# Ketosteroid isomerase minibinder: problems at a greasy strand with a charged rim

The target is ketosteroid isomerase from Pseudomonadota, an enzyme that shifts a double bond within steroids. The binder is a 63-residue minibinder. Nothing here is measured: structures are computed, and each reported effect rests on how a structure prediction model scores the interface.

Target sequence: MLSRKYVHSQNKEGWLGLFAENGIIEDPIGKSPLDPAGNGHRTPAEREAFWDNNIAKSATVINIHQSYAAGSECANHVTLTIEMDLDGKRFKQEVNGIFTYHVDDAGKLLSLRGYWELEAAAKTLQSCE

Starting binder sequence: MSGRERREREELRAVLKEIVDALKRMGPDAPISPNFLAVVATGIAEVDLELLRELEEVFGPIR

Predicted starting complex, target first:
Amino acid sequence: MLSRKYVHSQNKEGWLGLFAENGIIEDPIGKSPLDPAGNGHRTPAEREAFWDNNIAKSATVINIHQSYAAGSECANHVTLTIEMDLDGKRFKQEVNGIFTYHVDDAGKLLSLRGYWELEAAAKTLQSCE
Amino acid sequence: MSGRERREREELRAVLKEIVDALKRMGPDAPISPNFLAVVATGIAEVDLELLRELEEVFGPIR
């Protein structure tokens, strides 16, 4: 999975290069504090901001439990472990959910969608010792 | 609410307070991701509305 590889290696250009010009990111899908209008991140600039504001600022480990592919689409059951260093203390959360990927005929991402709940992730918050 | 659930809620509140205290020391330029901040705010709203007010003093209203 190239997306996981680029996130783990913090390769911004590689990750952004996975997307088609009109590729959408919805993570989480729907209206949320992260996307109040629920329109997703649809332009190259919006996708770049998503990387810079979220992926670049955290240490994210993606554990894929199961992967199911059909045609040009894939659905993965994953746990994202996301750590932050705040004022010299480390904290982590877990995002458990389904992430889906849809590619065009050139193999570029038309969509990346995350199905997860903020409330569930919040219950996983803990300090790292 | 079970005893286990009460302990988990109390532990979550303690972690959230540590996070908010760190953010207050760092100020509005703290390098917390919007994703992480949204999850933190959601968790605070579940357990301690006074602590949510403290977080909003740093960043303004969080939706």

The site mixes two kinds of chemistry. Target residues I82, M84, L86, F91, W116, L118 and L125 offer oily surface, while D87, K89, K92, E119 and K123 place charges around it, and N53 and N54 present polar groups nearby. A binder must cover the oily part without burying unpaired charge or crowding the edges. Its helix 1 and helix 2, with the loop between them, face this site.

## E18->V/L23->Q/P31->A

Problem: In helix 1, E18 packs against the target's F91 and L23 against its L86. Loop residue P31 only grazes K57 and M84. What happens when all three change?

Solution: The variant is expected to reduce affinity by a large margin, so the start remains the running best. None of the new residues is placed confidently, so contacts cannot explain the result. Polar Q23 facing oily L86 may contribute.

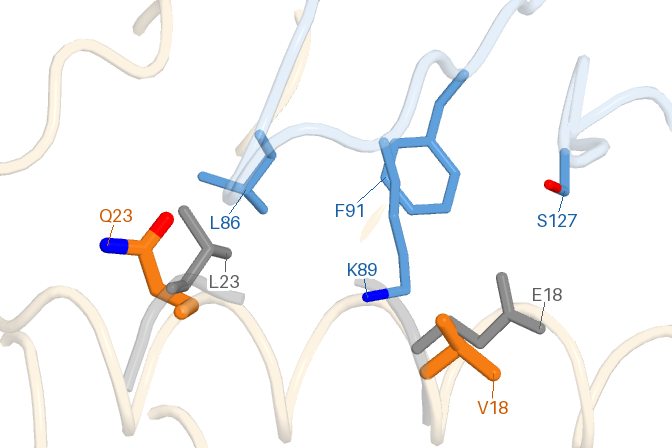
Close-up of E18->V and L23->Q near target residues L86, K89 and F91, with old side chains gray, new ones orange and target residues blue. These views use one predicted model apiece and draw its polar contacts as dashes; the text goes by what most predictions agree on, which may be fewer bonds.

## M26->P/P34->A/N35->D

Problem: M26, in helix 1, covers target L86 and D87. At the start of helix 2, P34 packs on N53, and N35 touches L34 and N54 while its backbone hydrogen-bonds to N54. How does the triple swap fare?

Solution: It is computed to be unfavorable, and the running best is unchanged. D35 keeps its predecessor's contacts and A34 gains a backbone-to-backbone hydrogen bond with N53, but P26 holds no steady contact. Losing methionine's oily cover is a plausible cause, though the swaps are not separated.

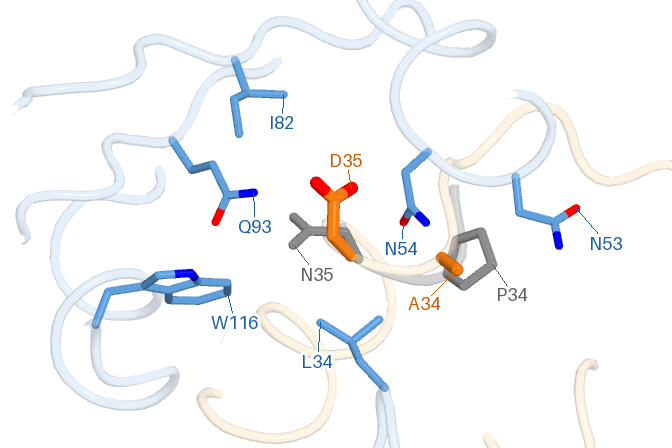
Close-up of P34->A and N35->D near target residues L34, N53 and N54.

## F36->L

Problem: F36, in helix 2, reaches target residues I82, M84, F91, K92, Q93 and L125. Can a smaller oily residue do its work?

Solution: Affinity is expected to fall, and the running best stays. L36 packs only on M84, and neighboring I32 and S33 lose contacts too. Leucine is probably too small, and lacks the aromatic ring, to cover the same surface.

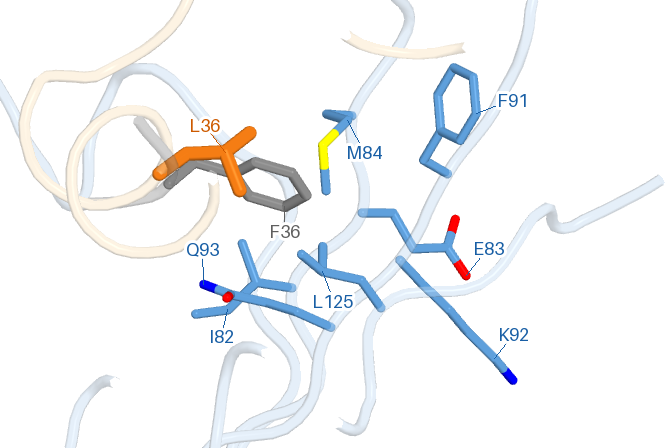
Close-up of F36->L near target residues I82, M84, F91, Q93 and L125.

## N35->Q

Problem: N35 packs on target L34 and N54, with a backbone hydrogen bond to N54. What does one more carbon in the side chain change?

Solution: This swap is expected to enhance affinity, and the variant becomes the running best. Q35 keeps the backbone bond, packs on L34 and W116, and adds a hydrogen bond to Q93. The longer amide likely helps by reaching that polar partner, even though S33 and A38 each lose a contact.

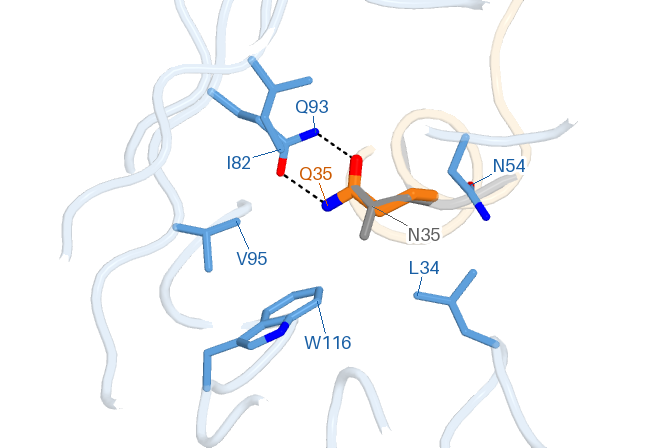
Close-up of N35->Q near target residues L34, N54, Q93 and W116.

## E11->K/P34->K/G43->A

Problem: E11 has no steady target contact, P34 packs on the target's N53, and G43 merely brushes A122. What do two lysines and an alanine do together?

Solution: The predicted effect is neutral, so the variant is not carried forward. K11 still touches nothing steadily, K34 packs on N53 and adds a backbone-to-backbone bond there, and A43 packs on A122. Small gains may be offset by losses elsewhere, such as V15's contact with L125.

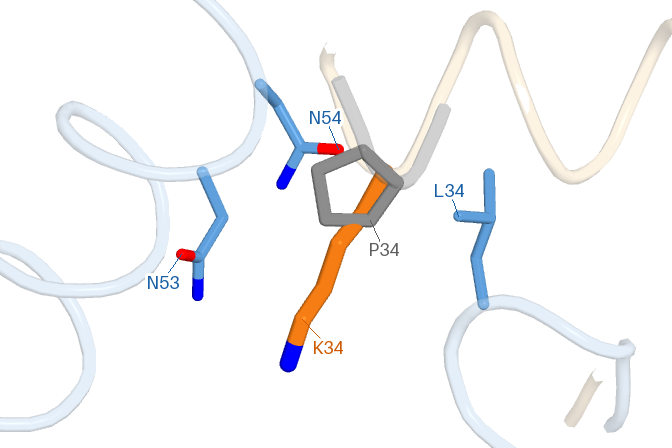
Close-up of P34->K near target residues L34, N53 and N54.

## F36->L, now beside Q35

Problem: With Q35 in place, F36 spans target I82, E83, M84, F91, K92, Q93 and L125. Does leucine fare differently in this setting?

Solution: It is again computed to be unfavorable, and the running best holds. L36 keeps only M84 and Q93, while Q35 loses its hydrogen bond to Q93. The likely reason is the same: too little side chain for a broad oily surface.

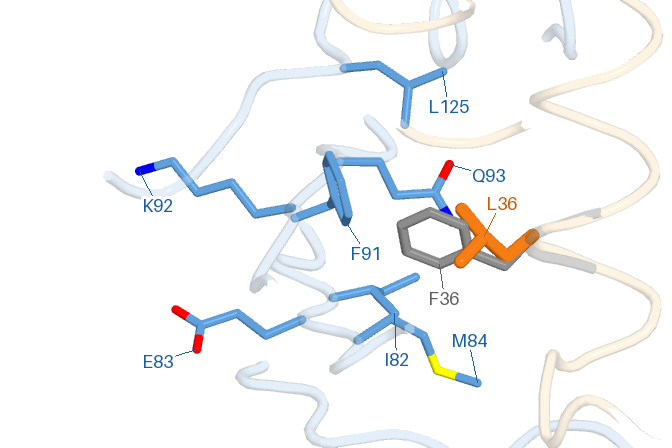
Close-up of F36->L near target residues I82, M84, F91, Q93 and L125.

## E18->L/S33->D/P34->S

Problem: E18 now forms a salt bridge with the target's K89 as well as packing on F91. S33 lightly touches N53, N54, K57 and M84, and P34 packs on N53. What follows from changing all three?

Solution: The model expects reduced affinity, and the running best is kept. D33 and S34 gain hydrogen bonds, to S58 and N53 respectively, yet L18 retains only F91. An uncharged leucine cannot pair with K89, which may outweigh the new bonds, but the trio leaves this unproven.

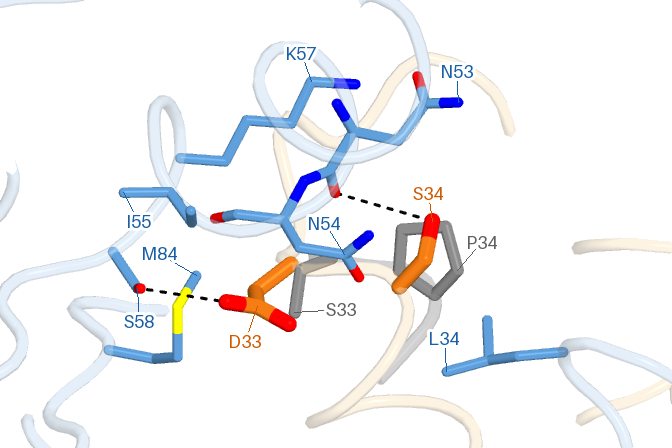
Close-up of S33->D and P34->S near target residues N53, N54 and S58.

## S33->Y/F36->L/A38->Y

Problem: S33 makes only light contacts, F36 covers the oily strand surface, and A38 packs on the target's L34. What do two tyrosines and a leucine do here?

Solution: The variant is computed to be strongly unfavorable, leaving the running best in place. Y33 packs on S58 and Y38 on P33 and L34, but L36 keeps just M84 and Q93, and the E18 salt bridge disappears. Bulk in the loop and lost aromatic cover are both suspects.

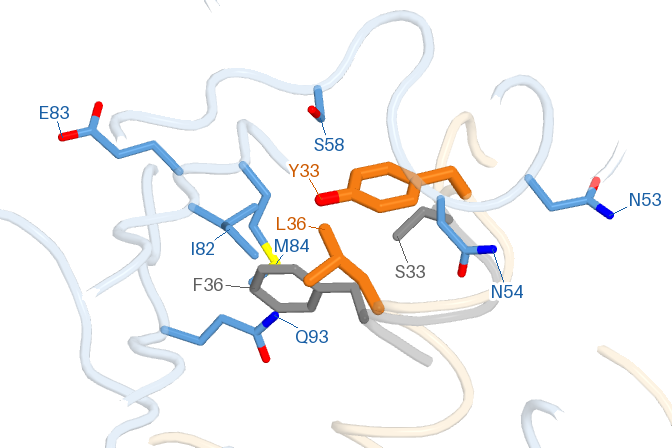
Close-up of S33->Y and F36->L near target residues S58, I82, M84 and Q93.

## E18->R

Problem: E18 pairs with target K89 and packs on F91. What if its charge is reversed?

Solution: Affinity is expected to drop, and the running best stands. The whole pose shifts: R18 has no steady contact, I19 leaves F91, and new hydrogen bonds form around N53 and K57. Arginine and K89 are both positive, so repulsion is a likely cause.

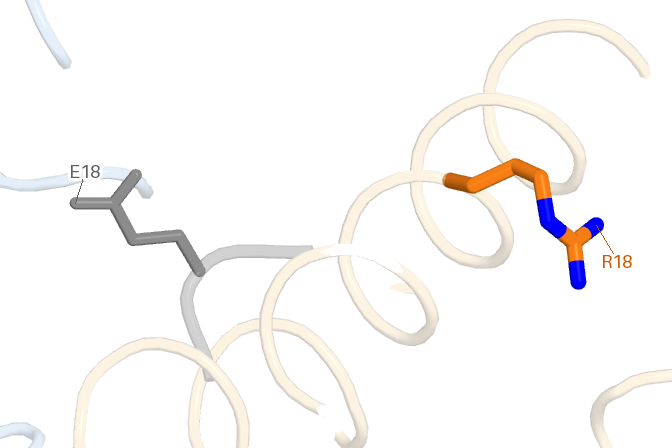
Close-up of E18->R, the old binder laid onto the new pose, with no target residue close enough to be drawn.

## A14->E/P34->D/T42->I

Problem: A14 touches nothing steadily, P34 packs on the target's N53, and T42 packs on L118 and E119. Does this set move the prediction?

Solution: It is computed to be neither favorable nor unfavorable, so the running best is retained. E14 stays free of contact, D34 forms a backbone-to-backbone bond with N53, and I42 keeps both of T42's contacts. The E18 salt bridge is lost, and the contacts do not show what balances it.

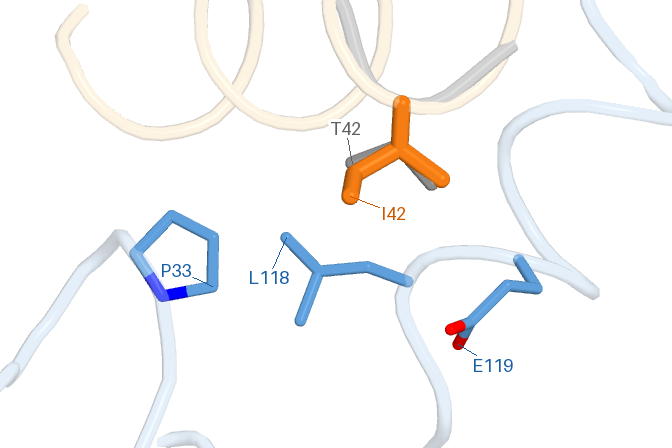
Close-up of T42->I near target residues P33, L118 and E119.

## S33->E/F36->L

Problem: S33 sits lightly against target N53, N54, K57 and M84, beside the broad contact made by F36. What does a longer acid do alongside the leucine?

Solution: A large loss of affinity is predicted, and the running best does not change. E33 hydrogen-bonds to the backbone of S58, but L36 holds only M84 and Q93, and I32 loses M84 and L86. Reduced oily cover fits the result, though E33's share is unclear.

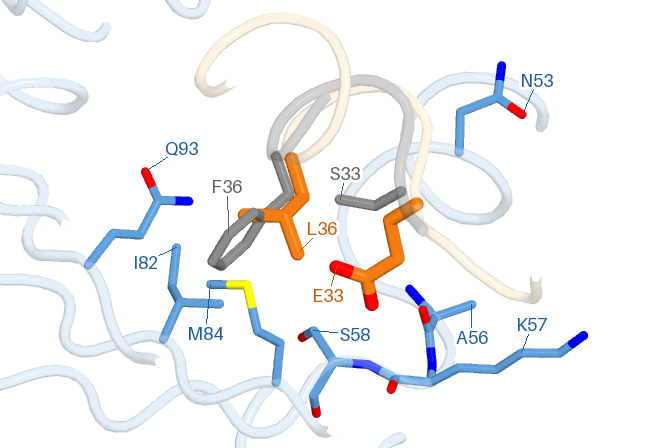
Close-up of S33->E and F36->L near target residues S58, I82, M84 and Q93.

## S33->N/E46->I

Problem: S33 has its light contacts, while E46, in helix 2, packs on the target's E119 despite their like charges. What if one becomes an amide and the other oily?

Solution: The pair is expected to reduce affinity, so it is set aside. N33 bonds to N54's backbone and packs on M84, and I46 still packs on E119, but Q35 loses its backbone bond to N54. That loss may matter; which swap causes it is unknown.

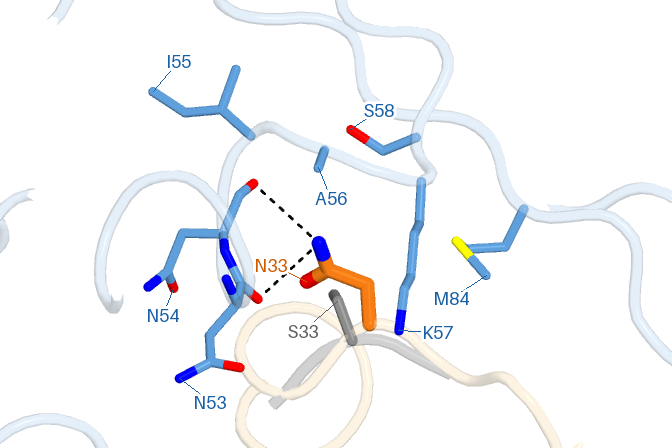
Close-up of S33->N near target residues N53, N54 and M84.

## S33->Y

Problem: Here the light-touching S33 changes alone. Can an aromatic ring find a place in this loop?

Solution: The swap is computed to be highly unfavorable, and the running best remains. Y33 does pack on target S58, I82 and M84, but Q35 loses its hydrogen bonds to N54 and Q93, and E18 its salt bridge with K89. The ring is probably too bulky for this spot.

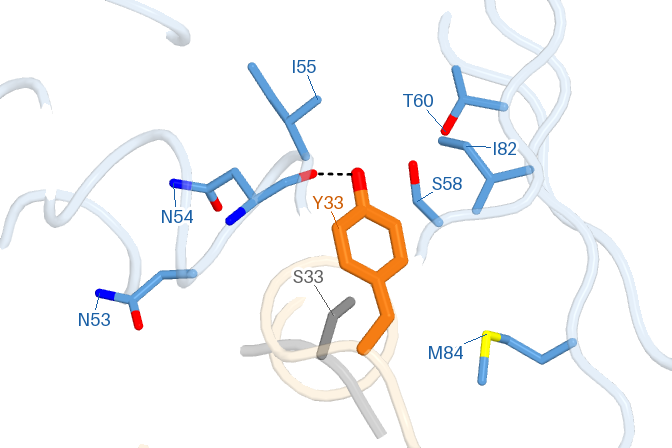
Close-up of S33->Y near target residues N54, S58, I82 and M84.

## L12->Q/E46->R

Problem: L12 grazes the target's A122, K123 and L125, and E46 sits against like-charged E119. What do a polar and a positive residue bring?

Solution: No real change in affinity is expected, and the variant is not adopted. Q12 bonds to A122's backbone and packs on K123, while R46 only skims E119 and K123. Arginine's attraction to E119 may be offset by repulsion from K123.

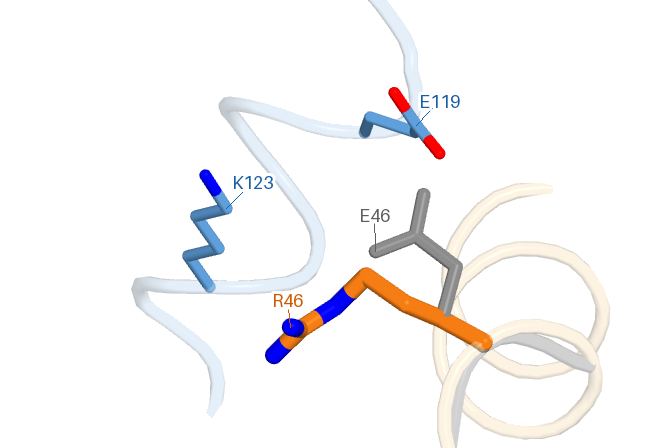
Close-up of E46->R near target residues E119 and K123.

## L16->M/A22->L/T42->H

Problem: L16 grazes the target's L125, A22 packs on L86, and T42 packs on L118 and E119. Does more side chain at all three places help?

Solution: The prediction is essentially level, so the running best persists. M16 packs on L125, L22 reaches L86, K89 and F91, and H42 adds P33. Yet R25 loses D87 and I32 loses L86, so the extra reach may simply trade contacts.

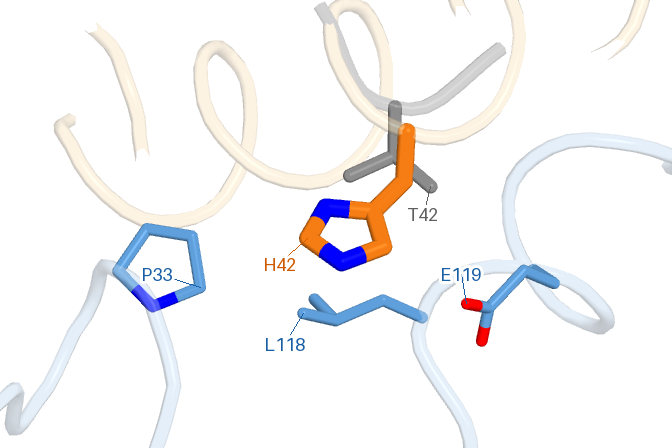
Close-up of T42->H near target residues P33, L118 and E119.

## P34->D/V58->I

Problem: P34 packs on the target's N53, and V58, in helix 3, has no steady contact. What does this pair do?

Solution: It is computed to be favorable, and the variant becomes the running best. D34 forms a backbone-to-backbone bond with N53, S33 now packs on N54, and I58 still touches nothing steadily. The contacts do not settle which swap matters, since D34 also appeared in a set with no predicted gain.

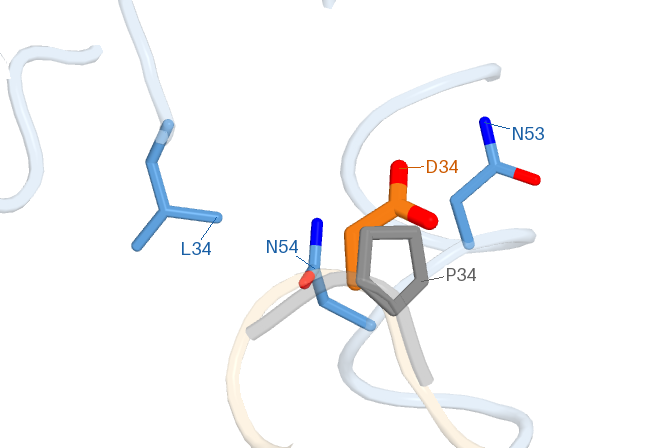
Close-up of P34->D near target residues L34, N53 and N54.

## E11->K/V15->T/I44->L

Problem: V15 packs on target L125 and Q126, whereas E11 and I44 have no steady contact. What comes of changing them together?

Solution: The trio is expected to enhance affinity and is carried forward as the running best. T15 packs on F91 and Q126, while K11 and L44 remain without steady contact. E46 also loses its close like-charge approach to E119, which may ease repulsion, but the contacts single out no swap.

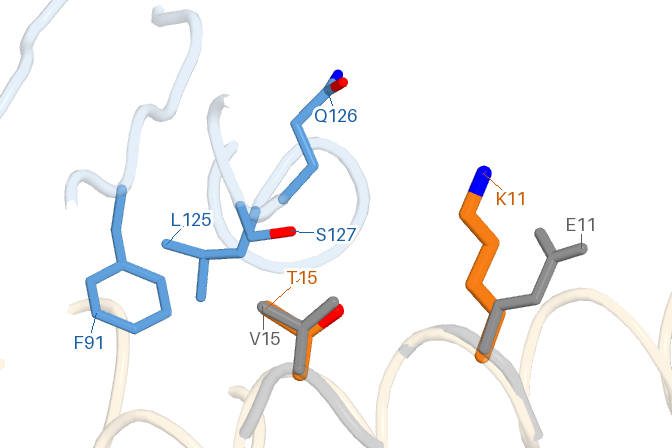
Close-up of E11->K and V15->T near target residues F91, L125 and Q126.

## I19->S/D34->S

Problem: I19 packs on the target's F91, and D34 packs on N53 with a backbone-to-backbone bond. How do two serines do in their place?

Solution: A severe loss of affinity is predicted, and the running best is kept. S19 still touches F91 and S34 keeps the backbone bond, but F36 loses I82 and K92, and Q35 loses W116. Small, polar serine probably covers F91 poorly, although the swaps are not isolated.

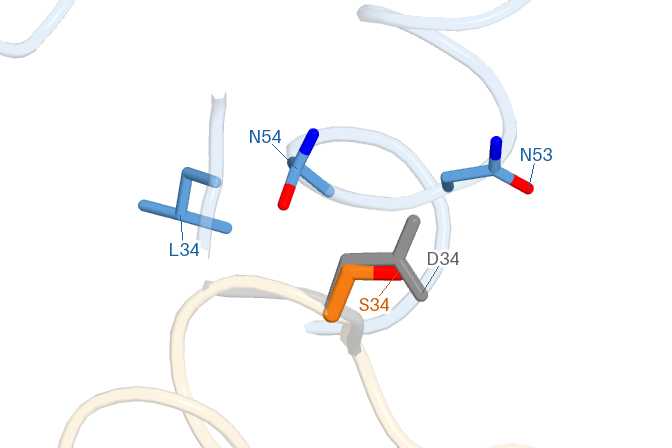
Close-up of D34->S near target residues L34, N53 and N54.

## The overall best

The best design carries E11->K/V15->T/P34->D/N35->Q/I44->L/V58->I and is predicted to bind far better than the start.

Final binder sequence: MSGRERREREKLRATLKEIVDALKRMGPDAPISDQFLAVVATGLAEVDLELLRELEEIFGPIR

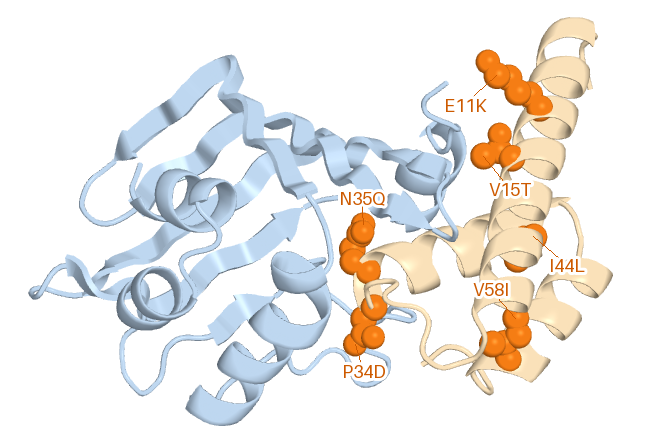
The whole final complex, with the target pale blue, the binder pale orange and the side chains that differ from the start shown as orange spheres.

## What this target wants from a binder

The predictions favor a large aromatic at binder position 36, where F36 spans the target's strand surface from I82 to L125; leucine loses ground each time, twice as the only change. At position 35 they favor glutamine, which adds a bond to Q93 while its backbone holds N54.

Position 18 favors an acid facing K89. Arginine there is unfavorable on its own, and leucine appears only in a losing set. Position 33 favors small serine: tyrosine alone is strongly unfavorable, while aspartate, glutamate and asparagine lose only in company, so their own effects are open.

Along helix 1, oily I19, A22, L23 and M26 suit L86 and F91. Polar swaps at 19 and 23, and proline at 26, come only in losing sets, so caution there is reasonable but not proven. Position 34 looks more tolerant: lysine and aspartate both occur without predicted loss, and aspartate belongs to the best design. Position 42 also accepts isoleucine or histidine within neutral sets.

Above all, avoid shrinking F36, reversing the charge at 18 or crowding the loop at 33.